The target is the ferredoxin subunit of a non-heme iron oxygenase from Actinomycetota.

Target sequence: MSDKTVVSLCALDDLEDGGVRRFEIGNVELAVIRIGDDVYVLEDRCSHKDVPLSTGEVDADECQLVCSLHGAAFDLETGEAATLPATRPVPIYEIRVADGDVSVVLP

Starting binder: NPFLLSPPEAREVIRRRLLREGFSPEIADVAADLMRLAYERARRAGVKVPAETLMLRALRRGLRVARRLRREAAQ

The predicted pose of the binder on its target:
Amino acid sequence: MSDKTVVSLCALDDLEDGGVRRFEIGNVELAVIRIGDDVYVLEDRCSHKDVPLSTGEVDADECQLVCSLHGAAFDLETGEAATLPATRPVPIYEIRVADGDVSVVLP
Amino acid sequence: NPFLLSPPEAREVIRRRLLREGFSPEIADVAADLMRLAYERARRAGVKVPAETLMLRALRRGLRVARRLRREAAQ
Repeated sequence: MSDKTVVSLCALDDLEDGGVRRFEIGNVELAVIRIGDDVYVLEDRCSHKDVPLSTGEVDADECQLVCSLHGAAFDLETGEAATLPATRPVPIYEIRVADGDVSVVLP
Repeated sequence: NPFLLSPPEAREVIRRRLLREGFSPEIADVAADLMRLAYERARRAGVKVPAETLMLRALRRGLRVARRLRREAAQ
């Protein structure tokens, strides 16, 4: 049985509101997004093209991350493709925000 | 029901909060409907976050949507 691993990423204040930041934990590539007091984590790879989602733009109003290459958008809460050309979801990860610290739960 | 609130219940919580914040009934209804759909989609997708987190996200997002709708209506 595999154990979950909780990995501390940063302080909440280290994240730009409306921004995205890349983290690499071992072989796992993460795009970490902050919108106000909410934090989201996606795998940092666009499912349409093999490019980092962290180079994209956060759309806070739609709660989406827009891939830099062809404008494919992904829902931050589910990882589901919201606009063409993307049709496959991006993996999401469980995030914990406590006492100003941001951590991620990894399989 | 494995969640704290059903999507209709979450909608009503958000709608009432928006009315308390001073948004018009029209804006509160639209924003709450949008959040109900997003909440329903997250439930259907089986996202691995606590139910309380999903509700807080929906509420905060609902507030942002309502502010945008009010801003657009004033133009």

All structures and binding changes described here come from computer prediction, and none has been measured in the lab.

## Step 1: R61V and R64A

Both mutations lie in binder helix 3. R61 hydrogen-bonds to the target's E62 backbone and touches its C63, while R64 rests against its I35.

The variant is predicted to bind far more weakly. The model cannot place it reliably, perhaps because valine and alanine are too short and nonpolar to replace the arginines along this acidic edge.

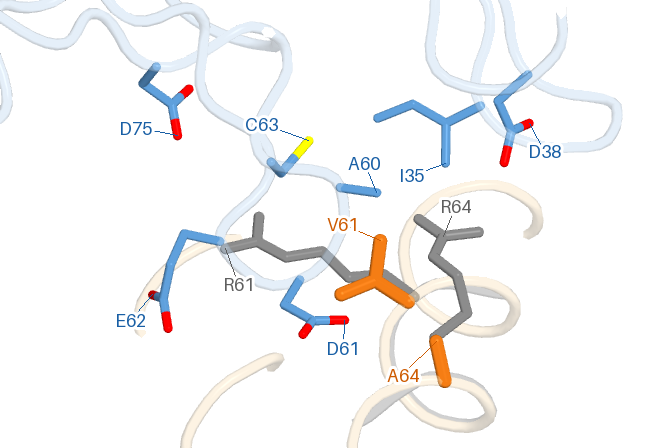
R61V and R64A overlaid on the earlier pose near target I35, E62 and C63, with old side chains gray, new ones orange and target residues blue. Only one of the repeated predictions is pictured each time, with dashes for its possible hydrogen bonds; some don't hold up in repeat predictions, and the text doesn't count them.

## Step 2: R57E and R61I

R61I is paired with R57E, also in helix 3. R57 lies against the target's D38 and Y40, hydrogen-bonds to its V39 backbone and forms a salt bridge with its E77.

The calculation strongly disfavors the pair, and no dependable binding mode emerges. Glutamate would put negative charge between two target carboxylates, and isoleucine has no side-chain hydrogen-bond donor.

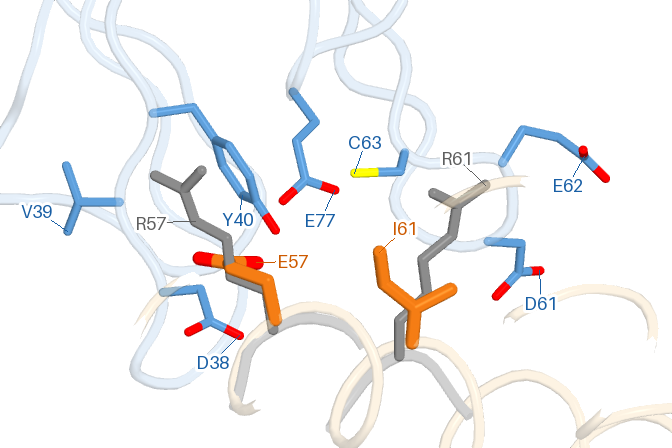
R57E and R61I overlaid on the earlier pose near target D38, Y40, E62 and E77.

## Step 3: R57L and R61N

The same two arginines, which face the target's E77 and E62, now become uncharged.

Affinity is expected to fall sharply, and the placement is again uncertain. Avoiding repulsion apparently is not enough, so the positive charge or reach of at least one arginine probably matters.

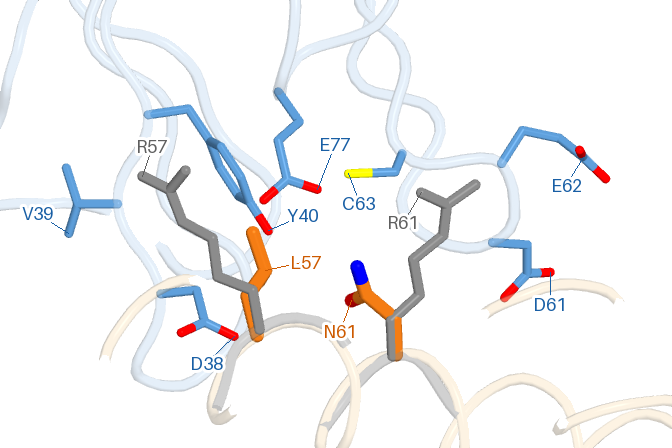
R57L and R61N overlaid on the earlier pose near target D38, Y40, E62 and E77.

## Step 4: A45F and L54F

A45, in binder helix 2, touches the target's T78. L54, in helix 3, touches its E77.

The pair is predicted to be advantageous and becomes the running best. F45 covers target T78 and E80, while F54 stays against E77. Binder R41 gains a salt bridge to target D75, binder K48 reaches target I92, and binder V47 shifts from target T78 and I92 to E77. The larger rings may fill the interface better, though their separate effects are unknown.

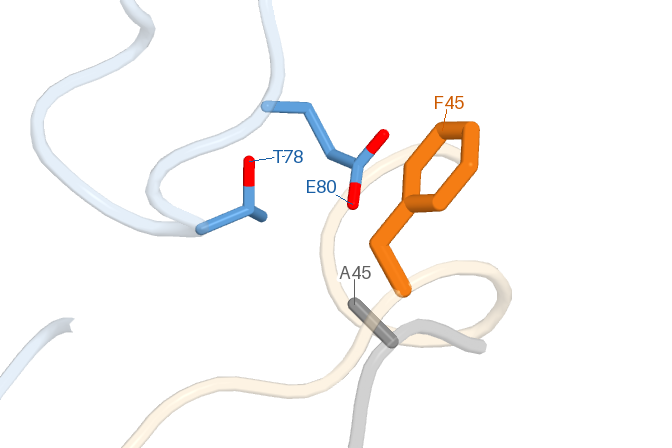
A45F beside target T78 and E80.

## Step 5: R61H and R70E

Binder R61 now hydrogen-bonds to the target's D61 and E62 backbones and leans on its E62 and C63. R70, further along helix 3, has no lasting target contact.

By the model, this variant is less likely to bind. H61 keeps the D61 bond and the C63 contact, and E70 remains out of contact. Two salt bridges vanish, from binder R41 to target D75 and from binder R68 to target D61. The shift toward negative charge may suit this acidic target poorly.

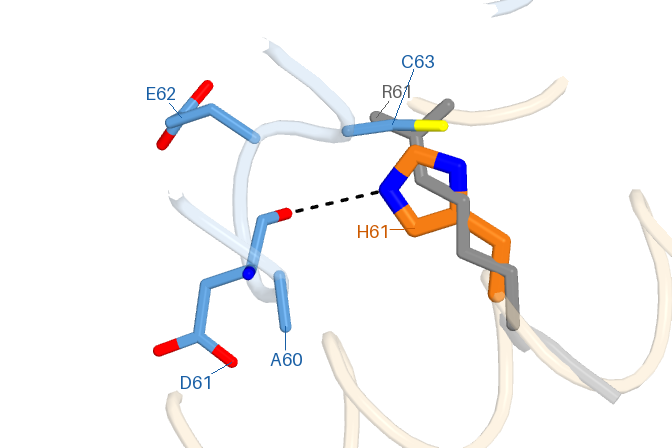
R61H beside target D61, E62 and C63.

## Step 6: A42V and R60N

A42, in helix 2, only grazes the target's T78. R60, in helix 3, touches its D37 and forms a salt bridge with its D38.

These mutations are predicted to be very damaging, leaving no trustworthy complex. Losing the salt bridge is a plausible cause, although valine might also crowd helix 2.

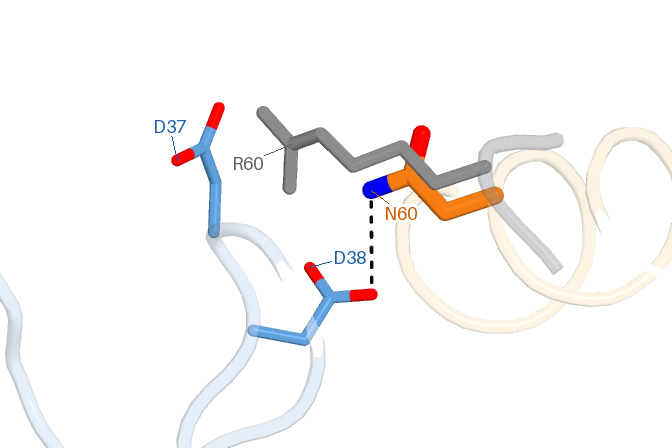
R60N near target D37 and D38.

## Step 7: A58K, L59V and R61H

All three sit in helix 3. A58 and L59 make no persistent target contact, while R61 engages the target's D61, E62 and C63.

The calculation favors the trio, which becomes the running best. K58 forms a salt bridge with target E77, V59 stays off the target, and H61 retains the bond to the target's D61 backbone. Binder R64 gains a hydrogen bond to the target's A60 backbone. Since R61H also appeared in step 5, its companions seem to decide the outcome, with the new salt bridge the likeliest benefit.

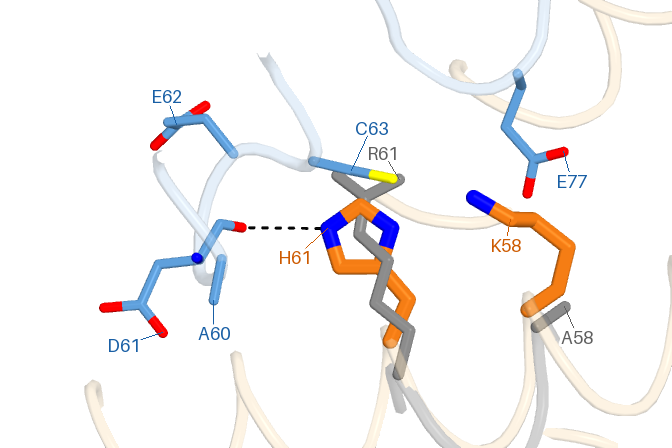
R61H and A58K beside target D61, C63 and E77.

## Step 8: F45L, V47I and K48R

Binder F45 covers the target's T78 and E80. In the following loop, V47 touches target E77, and K48 lies along target I92, Y93 and E94.

Much weaker binding is predicted. L45 keeps both neighbors, I47 moves to target T78 and I92, and binder R41 gains a salt bridge to target E80. R48 trades the lysine's contacts for a place near the target's positive K4, where repulsion may contribute to the loss.

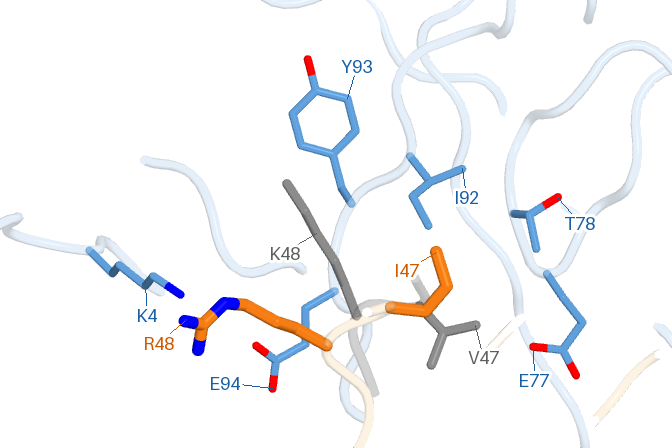
K48R and V47I near target K4, T78, I92 and E94.

## Step 9: V49Y and R68P

Binder V49, in the loop, brushes the target's I95. R68, in helix 3, has only marginal contact with its D61.

The changes are expected to reduce affinity greatly, and the binder finds no clear position. Proline probably disrupts the helix, and tyrosine may be too bulky for the loop site.

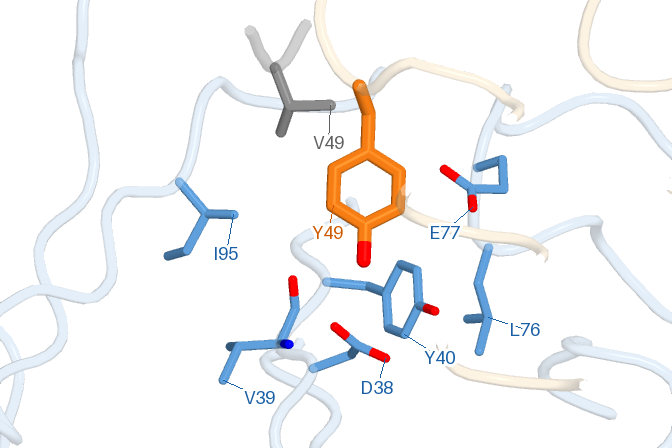
V49Y overlaid on the earlier pose near target Y40, E77 and I95.

## Step 10: F54N and H61D

Binder F54 rests on the target's E77, and H61 hydrogen-bonds to the backbone of the target's D61.

The model finds this variant far less likely to bind and cannot settle on a complex. Asparagine gives up the ring's broad surface, while aspartate would probably be repelled by target D61 and E62.

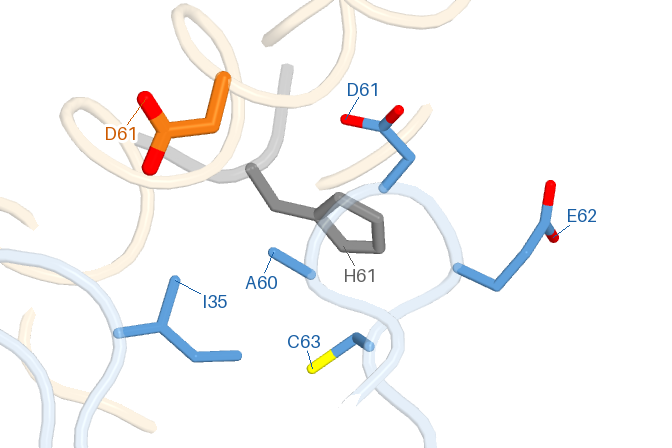
H61D overlaid on the earlier pose near target D61, E62 and C63.

## Step 11: R57F and H61N

Binder R57 still links the target's D38, V39, Y40 and E77, and H61 holds its D61 backbone.

The pair is heavily disfavored by the calculation, with no reliable arrangement found. Phenylalanine offers bulk but can form neither the salt bridge nor the hydrogen bond of R57, which may explain the result.

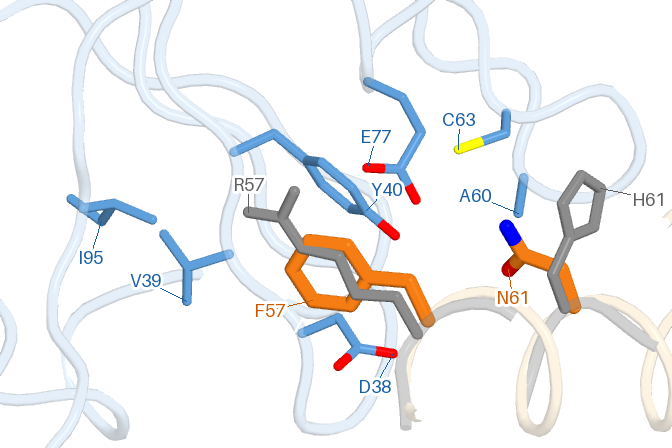
R57F and H61N overlaid on the earlier pose near target D38, Y40, C63 and E77.

## Step 12: R57V, R60K and R64K

In helix 3, R57 pairs with the target's E77 and R60 with its D38, while R64 contacts its I35 and A60.

A steep drop in affinity is expected, and the binding mode is unresolved. The lysines preserve charge, so R57V is the main suspect, though arginine's shape could matter at all three sites.

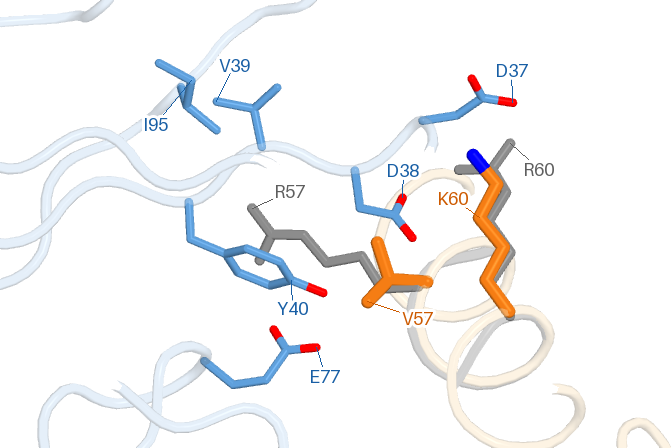
R57V and R60K overlaid on the earlier pose near target D38, Y40 and E77.

## Step 13: K58D and H61R

Binder K58 forms a salt bridge with the target's E77. H61, bonded to the target's D61 backbone, returns to arginine.

The combination is predicted to be severely damaging and yields no convincing complex. Earlier designs accommodated R61, which points to repulsion between binder D58 and target E77.

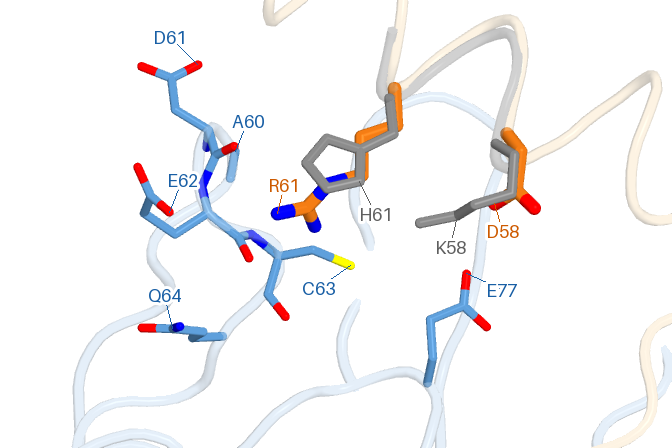
H61R and K58D overlaid on the earlier pose near target D61, E62 and E77.

## Step 14: K48S and H61R

The same reversion at 61 accompanies a mutation of loop residue K48, which runs along the target's I92, Y93 and E94.

This variant is predicted to bind much more weakly. S48 touches target I92 and Y93 and hydrogen-bonds to the Y93 backbone, but misses E94. R61 touches only target C63, and binder R64 loses its bond to target A60. The new hydrogen bond seemingly cannot offset these losses.

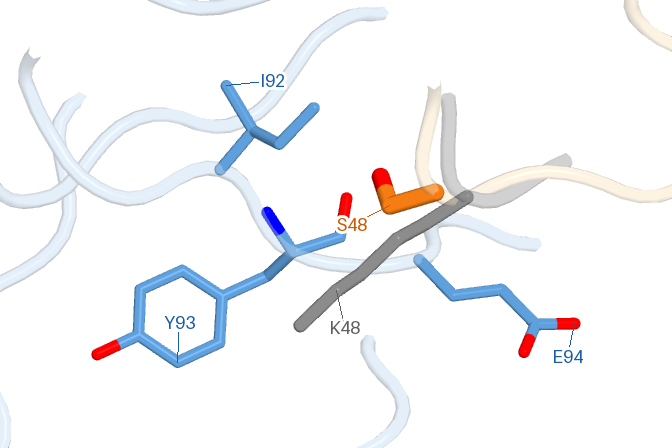
K48S beside target I92, Y93 and E94.

## Step 15: A10F and L56S

A10, in binder helix 1, has no regular contact with the target. L56, in helix 3, just skims its D38.

The pair is expected to enhance affinity and becomes the running best. Neither new side chain holds a target contact, so the contacts do not explain the gain.

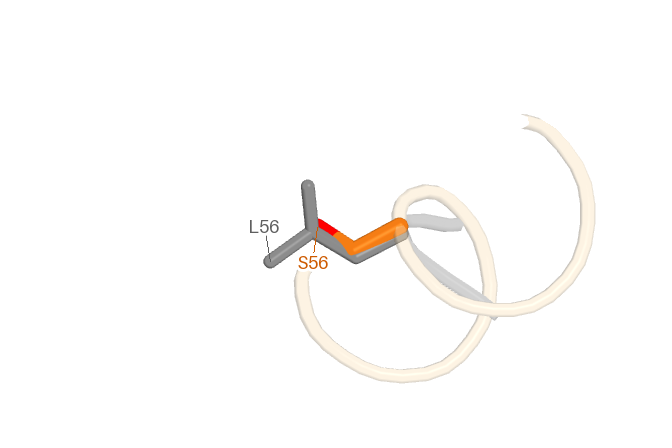
L56S, with no target residue close enough to be drawn.

## Step 16: F45A and H61R

Binder F45 sits on the target's T78 and E80. H61 bonds to the target's D61 backbone and touches its C63.

The calculation strongly disfavors this double reversion. A45 keeps both neighbors, though with a much smaller side chain. R61 bonds to the target's E62 backbone and pairs with its E77, while binder R57 loses its own E77 salt bridge. Binder K48 gains a bond to the target's I92 backbone. Reduced packing at 45 or competition between the arginines could be responsible.

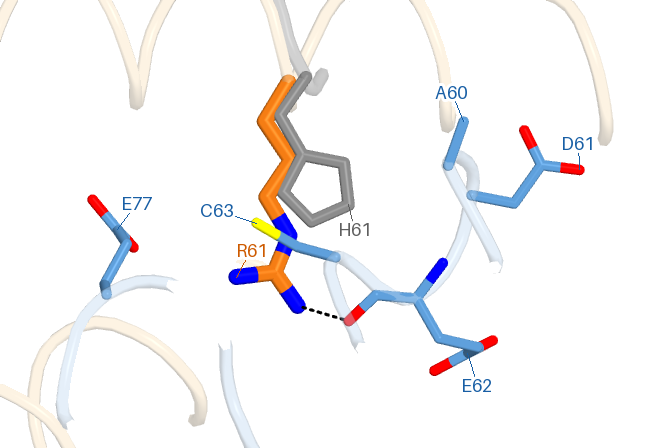
H61R beside target E62, C63 and E77.

## Step 17: V49L and F54N

Binder V49 lightly touches the target's I95, and F54 lies against its E77.

Binding is far less likely by the model, which gives no secure placement. F54N also appeared in step 10, hinting that position 54 needs nonpolar bulk, although a larger residue at 49 may hurt too.

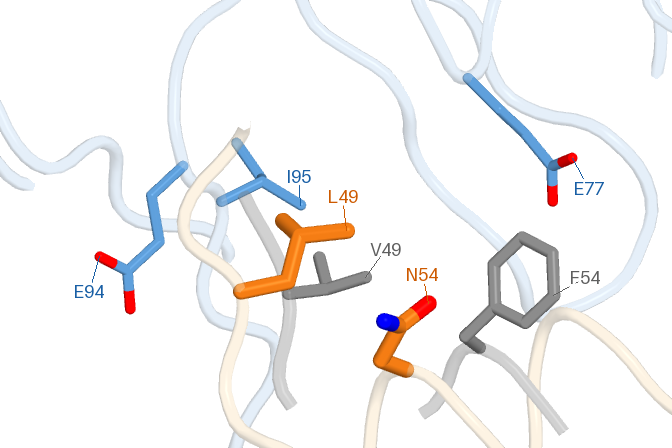
V49L and F54N near target E77, E94 and I95.

## What this target wants

The overall best design is that of step 15, carrying A10F, A45F, L54F, L56S, A58K, L59V and R61H. It is predicted to bind much more tightly than the start, with a confidently modelled interface.

Final binder: NPFLLSPPEFREVIRRRLLREGFSPEIADVAADLMRLAYERARRFGVKVPAETFMSRKVRHGLRVARRLRREAAQ

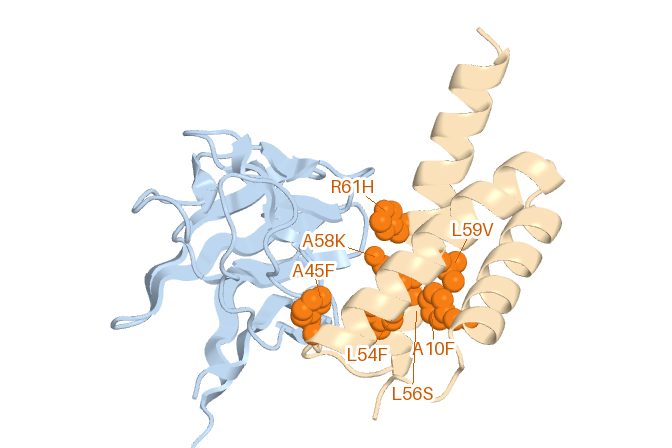
The final complex, with the target pale blue, the binder pale orange and side chains that differ from the start as orange spheres.

Because mutations always came in groups, preferences at single positions are inferences. The predictions favor long, positive side chains facing the target's acidic surface. Binder R57 appears central, engaging target D38, V39, Y40 and E77. Around it, K58 pairs with target E77, R60 with D38, R41 with D75 and R68 with D61. Binder H61 and R64 bond to the backbone of the target's loop at D61 and A60.

The predictions also favor phenylalanine at binder 45, over target T78 and E80, and at 54, against target E77. In the binder's loop, they favor keeping V47, V49 and K48, whose side chain lies along target I92 to E94.

They disfavor replacing R57, placing acids at binder 57, 58 or 61, shrinking the two interface phenylalanines, enlarging V49 and putting proline in helix 3.